# Nanobody edits at a ParB/Sulfiredoxin domain

A phenylalanine on one of the target's helices lends an aromatic ring to a site otherwise made of aliphatic side chains, tyrosines and charges of both signs. The target was a ParB/Sulfiredoxin domain-containing protein from the Terrabacteria group, and the binder was a nanobody. All structures and outcomes here were computed by a predictive model, not measured.

Target sequence: MRREDLVTHDAQIARVHEIMAVYESMGIAVQYSLRGVPLHDLIATQDAIEREKYPLVLQHVRDGDLNVPIIVEEHFIDDAEVRYVLDGHCRTRAMIELGHSRIEAYVLFSPAGTFNSNFIAVARKYGNIRVKDLKMV

Starting nanobody: QVQLVESGGALVQPGGSLRLSCAASGFTFSLFYMRWYRQAPGKEREWVAGMYPFGSSASYEDSVKGRFTISRDDARNTVYLQMNSLKPEDTAVYYCNVEGFGEYWGQGTQVTVSS

Modelled complex:
């Protein structure tokens, strides 16, 4: 994996807008805010961290070269905030291993507190596992 | 509406190669888990290969590692499965699957590996 394969700030905000456009096409109103979120409660939407990708990501996060916000969905489920990582599992894991408690994120949300998102089902399929607990493969 | 259409299935001899295509309409591939599954007669459908959202990272079922390659062409909104060194045990209907904002399946394409 090369440095030029790392996500850029411009690419990340473009991804946010692409995600919002998909939800809009489904009749779902979604907003975003850029803010820091707690790291240890973030729920994964994939089943593993890519073993080959992770060391490069960790090195660039450690060096300060990769500070692009992650993308999460935020839902209220049973009166609790739950955040699902849509993009940035490796960066989240790297920040945890480096001893941080928070990470910058584009937080997708609905003013109604939740919205019809299949990512909730995806995460449940993997056991609602937190990114900190993902295996590497 | 989301539609997935597979193509490229054929009869091929052991050791041969095939390239399967899955063309999508109604969404952008980069936002989804893109997967290939296969199902042999009388067997359960099994995962073969997958490509994570927002990247070129791929994963493979152990029996196809080194022989199969998943890739995508975002301009054509198409995912591919390049299958090399085909074996009789690769005989199956191959299905394209998209999971993310919803879950969608294609109709399947038949791959038969036989002398």
């Amino acid at each position: 994996m090369r440095r030029e394969d790392l996500v850029t700030h411009d690419a990340q905000i473009a991804r946010v807008h692409e995600i919002m456009a998909v939800y809009e096409s489904m009749g779902i109103a979604v907003q975003y805010s850029l803010r820091g979120v707690p790291l240890h409660d973030l729920i994964a939407t994939q089943d593993a961290i890519e073993r080959e990708k992770y060391p490069l990501v960790l090195q660039h996060v450690r060096d300060g070269d990769l500070n692009v916000p992650i993308i999460v969905e935020e839902h209220f489920i049973d009166d609790a905030e739950v955040r699902y990582v849509l993009d940035g599992h490796c960066r989240t894991r790297a920040m945890i291993e480096l001893g941080h408690s928070r990470i910058e994120a584009y937080v997708l949300f609905s003013p109604a507190g939740t919205f019809n998102s299949n990512f909730i089902a995806v995460a449940r399929k993997y056991g609602n596992i937190r990114v900190k607990d993902l295996k590497m493969v | 509406q989301v539609q997935l259409v597979e193509s490229g299935g054929a009869l091929v001899q052991p050791g041969g190669s095939l390239r399967l295509s899955c063309a999508a309409s109604g969404f952008t591939f980069s936002l989804f888990y893109m997967r290939w599954y296969r199902q042999a007669p009388g067997k359960e459908r099994e995962w073969v290969a997958g490509m994570y959202p927002f990247g070129s990272s791929a994963s493979y079922e152990d029996s196809v590692k080194g022989r199969f390659t998943i890739s995508r062409d975002d301009a054509r909104n198409t995912v591919y499965l390049q299958m090399n060194s085909l074996k009789p045990e690769d005989t199956a209907v191959y299905y394209c699957n998209v999971e993310g904002f919803g879950e969608y399946w294609g109709q399947g394409t038949q791959v038969t590996v036989s002398s």

Numbering is sequential along each chain and follows no antibody scheme. At the start, the binder's L31, F54 and F101 gathered around target I19, with F101 also reaching that phenylalanine, F119. Binder Y52 and S57 met the target loop from Q46 to E50, and binder E99 paired with target K125. Every edit was made in the binder, and each candidate was compared with the parent sequence, the best design up to that point.

## 1. Y33S, F54D and F101W

Y33 in CDR1 had no steady contact. F54 in CDR2 lay against target R15, I19 and D87, and F101 in CDR3 against target I19, V22, Y23 and F119. Predicted binding was greatly reduced, and the model could not place the candidate reliably. An aspartate beside target D87 or an oversized ring at 101 may have been responsible.

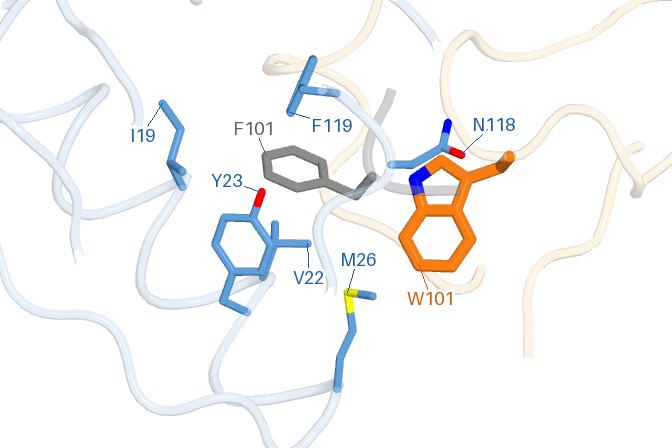
F101W overlaid on the parent's pose, with the old side chain gray, the new one orange, and target residues including I19, V22, Y23 and F119 blue. Here and below, any dashes link polar atoms that lie close in one sampled model; the discussion ignores those that don't recur across predictions.

## 2. Y33Q and S57W

Y33 again had no steady partner, while S57 in CDR2 hydrogen-bonded to target E50. The candidate ranked lower, with no dependable pose. Swapping a small hydroxyl for a bulky indole plausibly disrupted the bond to E50.

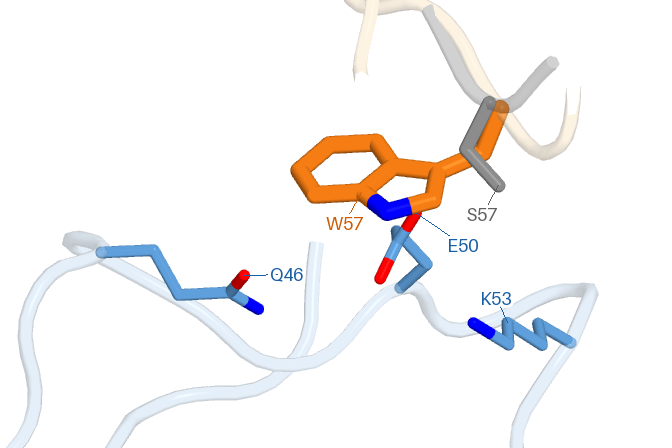
S57W overlaid on the parent's pose, near target Q46, E50 and K53.

## 3. L31I and S59T

L31 in CDR1 rested against target E18 and I19, and S59 in CDR2 made no lasting contact. The pair was predicted to improve binding and was carried forward. I31 met target E18 and V22, while T59 remained free. Binder Y33 also gained a hydrogen bond to target T45 and contact with V122, and binder F101 reached target M26. Isoleucine's branching may have seated CDR1 better on the helix, though neither edit was tested alone.

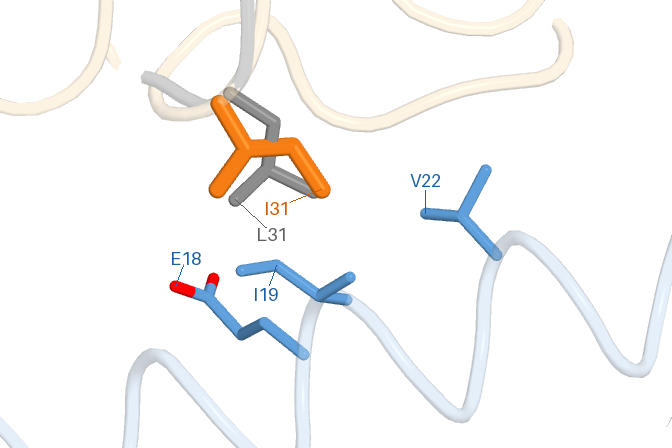
L31I beside target E18, I19 and V22.

## 4. T28Y, F54Y and S57R

T28 in CDR1 only grazed target E18. F54 sat among target R15, I19, L86 and D87, and S57 bonded to target E50. By the model, this candidate was much less likely to bind, and its placement was uncertain. Every edit added bulk, so crowding could have outweighed any attraction between the arginine and E50.

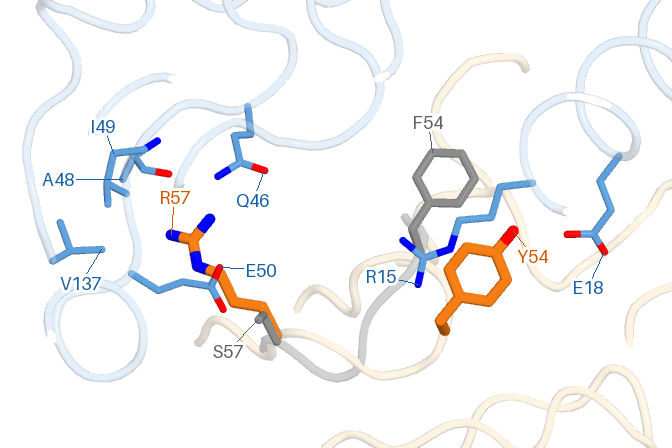
F54Y and S57R overlaid on the parent's pose, near target R15, E18, Q46 and E50.

## 5. S30Y and S56D

S30 in CDR1 brushed target E18, and S56 in CDR2 had no steady partner. Predicted binding was improved, making this the new parent sequence. Y30 hydrogen-bonded to target R15 and E18 and also lay against I19, while binder I31 moved toward target I19, N118 and F119. D56 had no steady contact in this structure. The tyrosine is the likelier contributor, since its ring and hydroxyl suit a helix face that mixes nonpolar and charged groups.

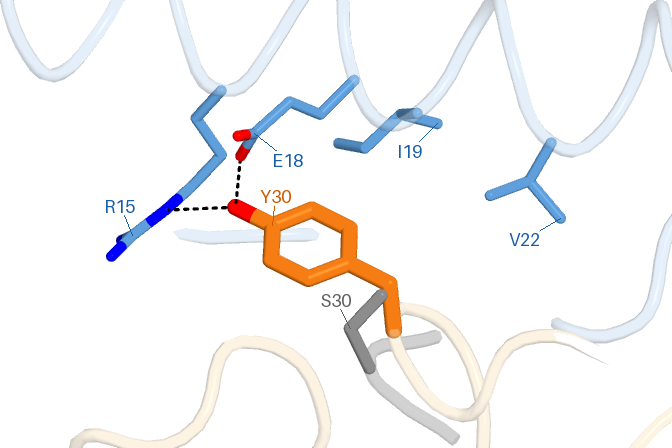
S30Y with target R15, E18, I19 and V22, the old binder overlaid on the new pose.

## 6. G100F and E103Y

In CDR3, G100 skimmed target N118 and E103 formed a salt bridge with target K125. These edits were predicted to impair binding severely. F100 made only glancing contact with target V22 and N118. Y103 hydrogen-bonded to K125 but could not pair with its charge, and binder Y30 lost target R15. The rings apparently added too little to repay the lost salt bridge and glycine flexibility.

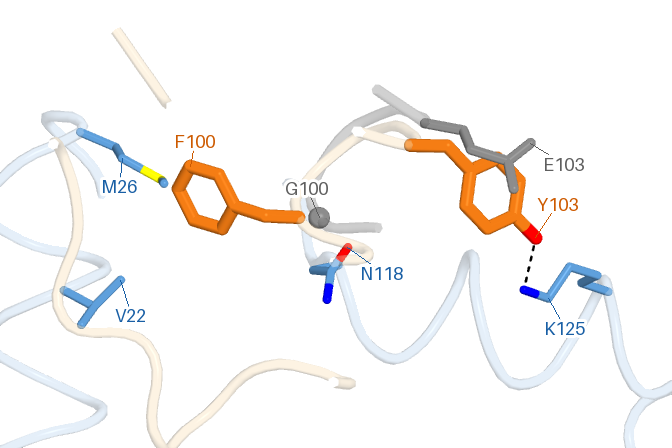
G100F and E103Y with target V22, M26, N118 and K125.

## 7. T28P, Y33N and P53I

T28 now had no steady contact. Y33 bonded to the backbone of target T45 and lay against F119 and V122, while P53 in CDR2 just reached target F119. The candidate ranked higher, and all three edits were kept.

P28 settled against target V22 and M26, and I53 against F119, whereas N33 made only light contacts. Binder R35 gained a salt bridge with target D47, and D56 a backbone hydrogen bond to target K53, although Y30 lost its hydrogen bonds. Better nonpolar packing and a less bulky position 33 probably made up for that loss.

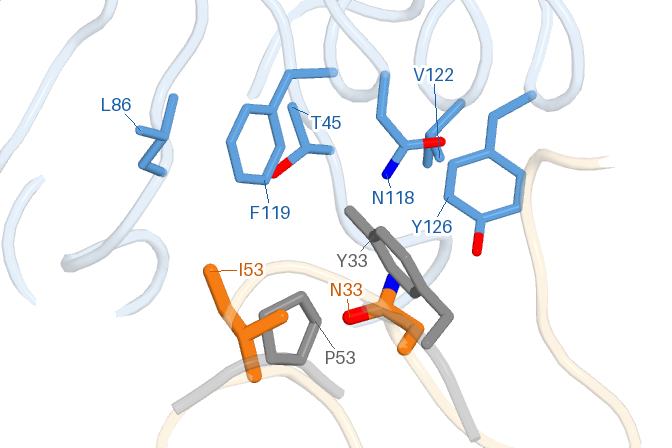
Y33N and P53I among target T45, L86, F119, V122 and Y126.

## 8. P28N, F54E and T59M

P28 touched target V22 and M26, F54 touched target R15, I19 and D87, and T59 had come to rest on target V137. Predicted binding was sharply reduced. N28 lost its contacts, while M59 spread across target A48 to E50 and V137. E54 hydrogen-bonded to target G88 and H89 but sat close to the like-charged D87, and binder D56 lost a salt bridge to target R15. The new bonds seemingly could not offset repulsion and lost hydrophobic packing.

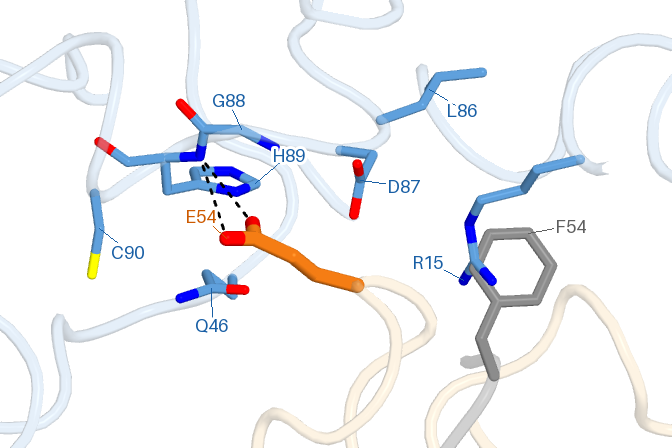
F54E with target R15, D87, G88 and H89, the old binder overlaid on the new pose.

## 9. F32T, N33Y and F54L

F32 in CDR1 leaned on target N118, N33 brushed target T45, V122 and Y126, and F54 covered target R15, I19 and D87. The candidate ranked far lower. T32 and Y33 made only faint contacts, and L54 met target I19 and L86 but left R15 and D87. The binder's R35 salt bridge and S57 hydrogen bond also disappeared. Hydrophobicity alone may be insufficient at 54, though the other edits could explain the drop.

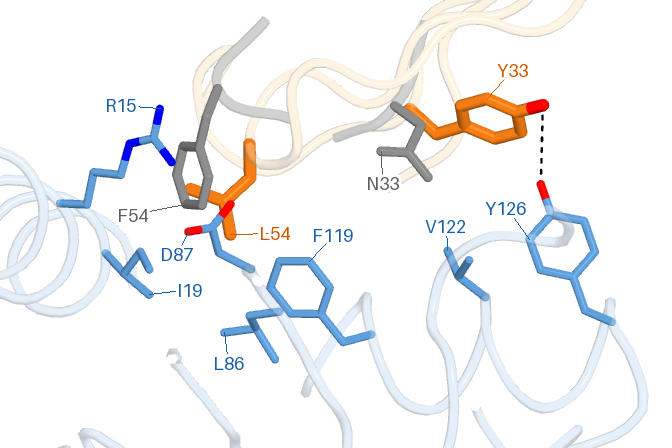
F54L and N33Y with target R15, I19, L86, D87 and Y126.

## 10. Y52G and S57D

Y52 in CDR2 lay along target Q46 and hydrogen-bonded to D47, while S57 bonded to target E50. The model judged the candidate far less likely to bind. G52 held no steady contact, and D57 traded E50 for target Q46 and a salt bridge with K53. That bridge was probably a poor substitute for two side chains gripping an acidic loop.

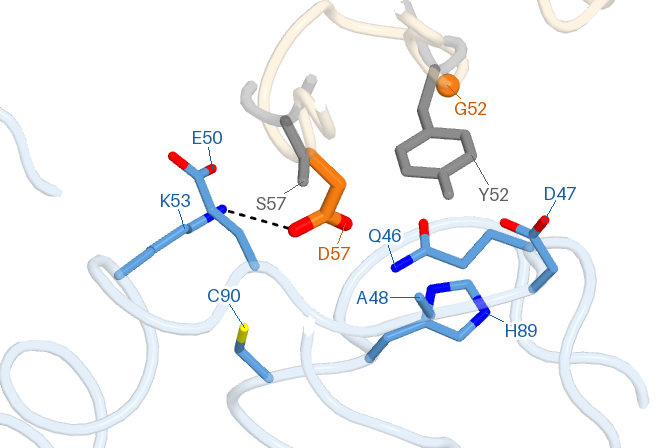
S57D and Y52G near target Q46, D47, E50 and K53.

## 11. I53W and E99Y

I53 rested on target F119, and E99 in CDR3 had a salt bridge to target K125 and a hydrogen bond to Y126. Predicted binding fell steeply. W53 still met F119, and Y99 lay against target V122 and K125 with neither polar bond. Binder P28 and I31 also lost helix contacts, suggesting that the large rings displaced CDR1 in addition to removing a charge pair.

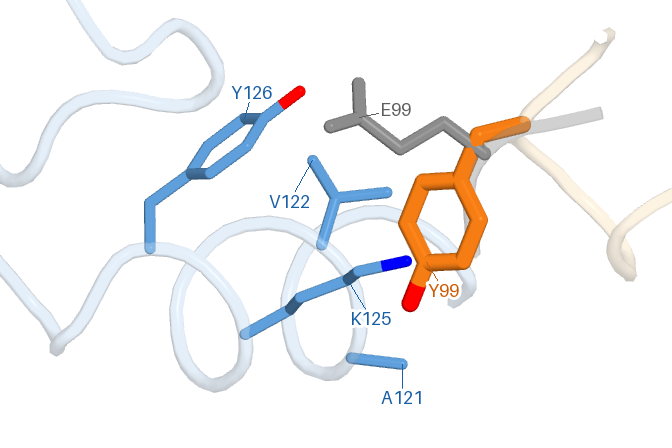
E99Y beside target A121, V122, K125 and Y126.

## 12. R35W and I53Y

R35 in CDR1 paired with target D47, and I53 contacted target F119. The edits were predicted to impair binding greatly. W35 scarcely reached target Y126. Y53 kept F119 and added hydrogen bonds to target T45, but binder I31 lost target I19 and Y23, as it had alongside W53. Both a missing salt bridge and excess bulk at 53 were plausible causes.

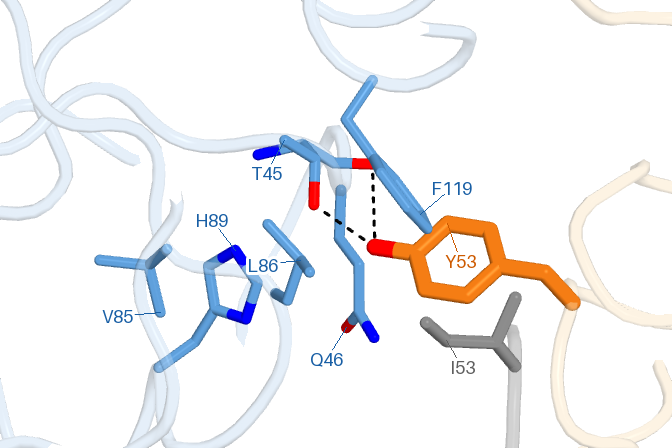
I53Y among target T45, Q46, L86 and F119.

## 13. F29V and T59V

F29 in CDR1 had no steady target contact, and T59 touched target V137. By the model, the candidate was more likely to bind, and it became the parent sequence. V59 contacted target E50 and V137, while V29 remained unengaged. The pose shifted, bringing binder F32 onto target V22 and F119 and binder I53 onto target L86, at the cost of some Y30 and I31 contacts. Valine's extra methyl likely suited V137 better than a hydroxyl did, and the smaller residue at 29 may have reshaped CDR1 indirectly.

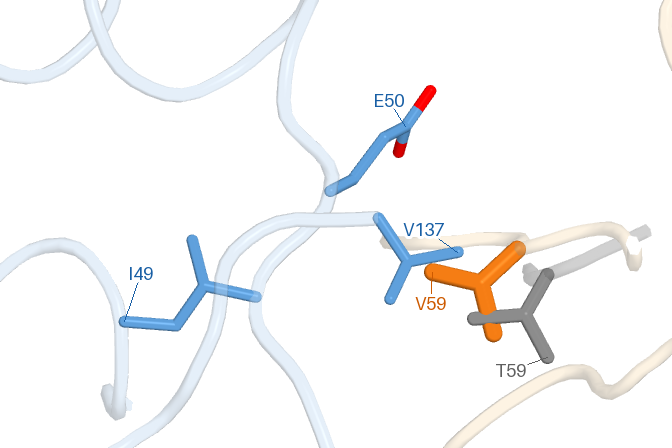
T59V beside target I49, E50 and V137.

## 14. Y30I and Y52K

Y30 lay against target E18. Y52 contacted target Q46 and hydrogen-bonded to D47 and the A48 backbone. The candidate ranked much lower and yielded no trustworthy pose. Lysine could complement the acidic loop in principle, but as with glycine earlier, losing the tyrosine's ring and hydroxyl may have mattered most.

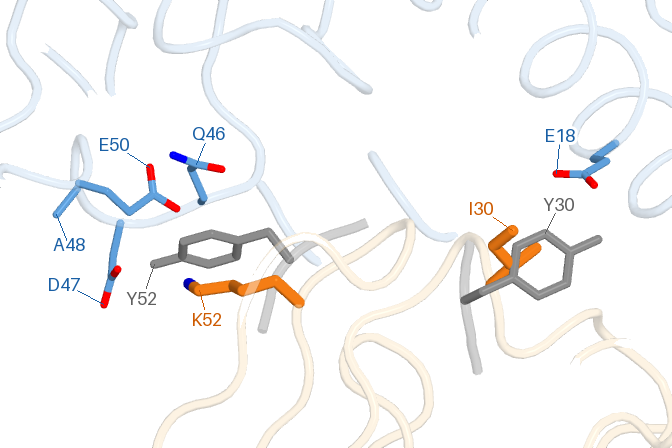
Y52K and Y30I with target E18, Q46, D47 and A48.

## 15. N33Y and E103Y

N33 bonded to the backbone of target T45, and E103 paired with target K125. Predicted binding was greatly reduced. Y33 kept that bond and added contacts with target T45, Q46 and V122, but Y103 only grazed K125. Binder I53, D56 and A58 each lost a contact. The broken salt bridge and a displaced CDR2 probably outweighed the gains at 33.

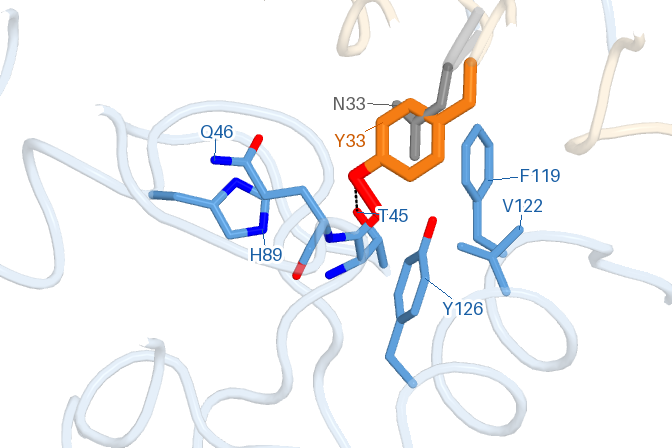
N33Y among target T45, Q46, F119 and V122.

## 16. I31F and F101M

I31 sat against target I19 and V22. F101 touched target M26 and made a backbone hydrogen bond to N118. This candidate was much less likely to bind, by the model. F31 extended to target Y23 and F119, while binder F32 lost V22 and F119, and M101 hardly reached N118. The new ring may merely have displaced its neighbour, while methionine failed to hold M26.

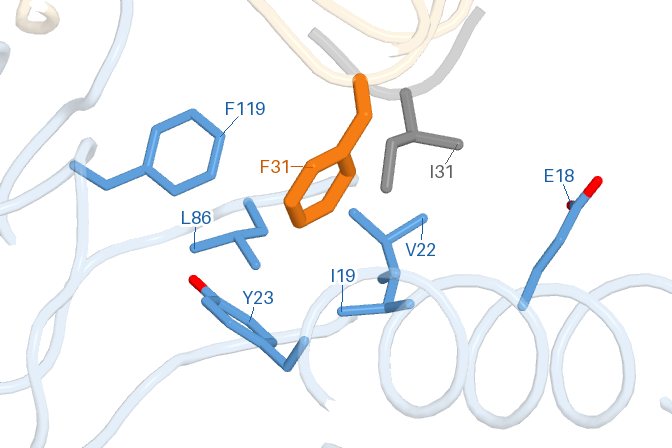
I31F against target I19, V22, Y23 and F119.

## 17. N33S and F101L

N33 bonded to the target T45 backbone, and F101 engaged target M26 and N118. The candidate ranked far lower. S33 had no steady contact, and L101 kept the N118 backbone bond but lost M26. Binder A58 and V59 also let go of target E50. Both replacements may have been too short to reach their partners.

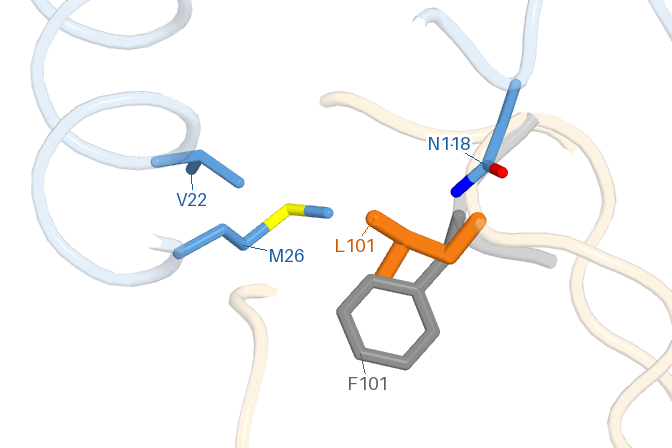
F101L near target V22, M26 and N118.

## The final design and the target's preferences

Candidate 13 was the best overall. It carried T28P, F29V, S30Y, L31I, Y33N, P53I, S56D and S59V, ranked far higher than the start, and had a confidently predicted interface.

Final nanobody: QVQLVESGGALVQPGGSLRLSCAASGFPVYIFNMRWYRQAPGKEREWVAGMYIFGDSAVYEDSVKGRFTISRDDARNTVYLQMNSLKPEDTAVYYCNVEGFGEYWGQGTQVTVSS

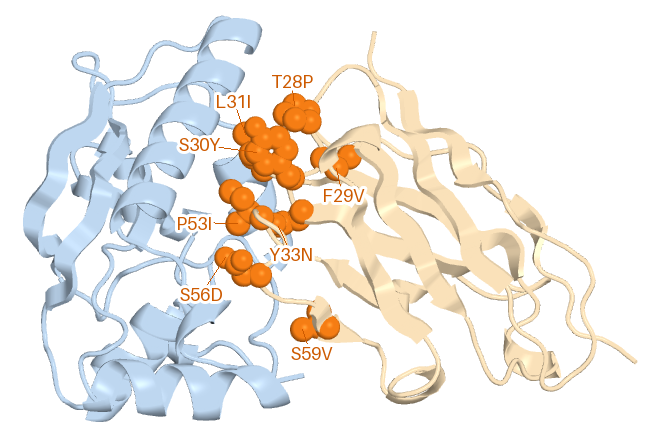
The whole final complex, with the target pale blue, the binder pale orange, and side chains that differ from the start as orange spheres.

Because edits always came in groups, preferences at single positions remain inferences. The predictions favor nonpolar cover for target I19, V22, M26, L86 and F119, supplied by binder P28, I31, F32, I53, F54 and F101. Every candidate that replaced phenylalanine at 54 or 101 ranked far lower. Tyrosine at binder 30 suits the helix at target E18, and valine at 59 suits target V137.

On the target loop from T45 to E50, the model favors binder N33, Y52 and the small S57 for hydrogen bonds, with R35 opposite D47. It also favors acidic side chains at binder 99 and 103 for target K125, and at 56 for target R15. The predictions argue against trading those salt bridges for aromatic rings, placing an acid at 54 beside target D87, or adding bulky rings at 31, 53, 57 or 100.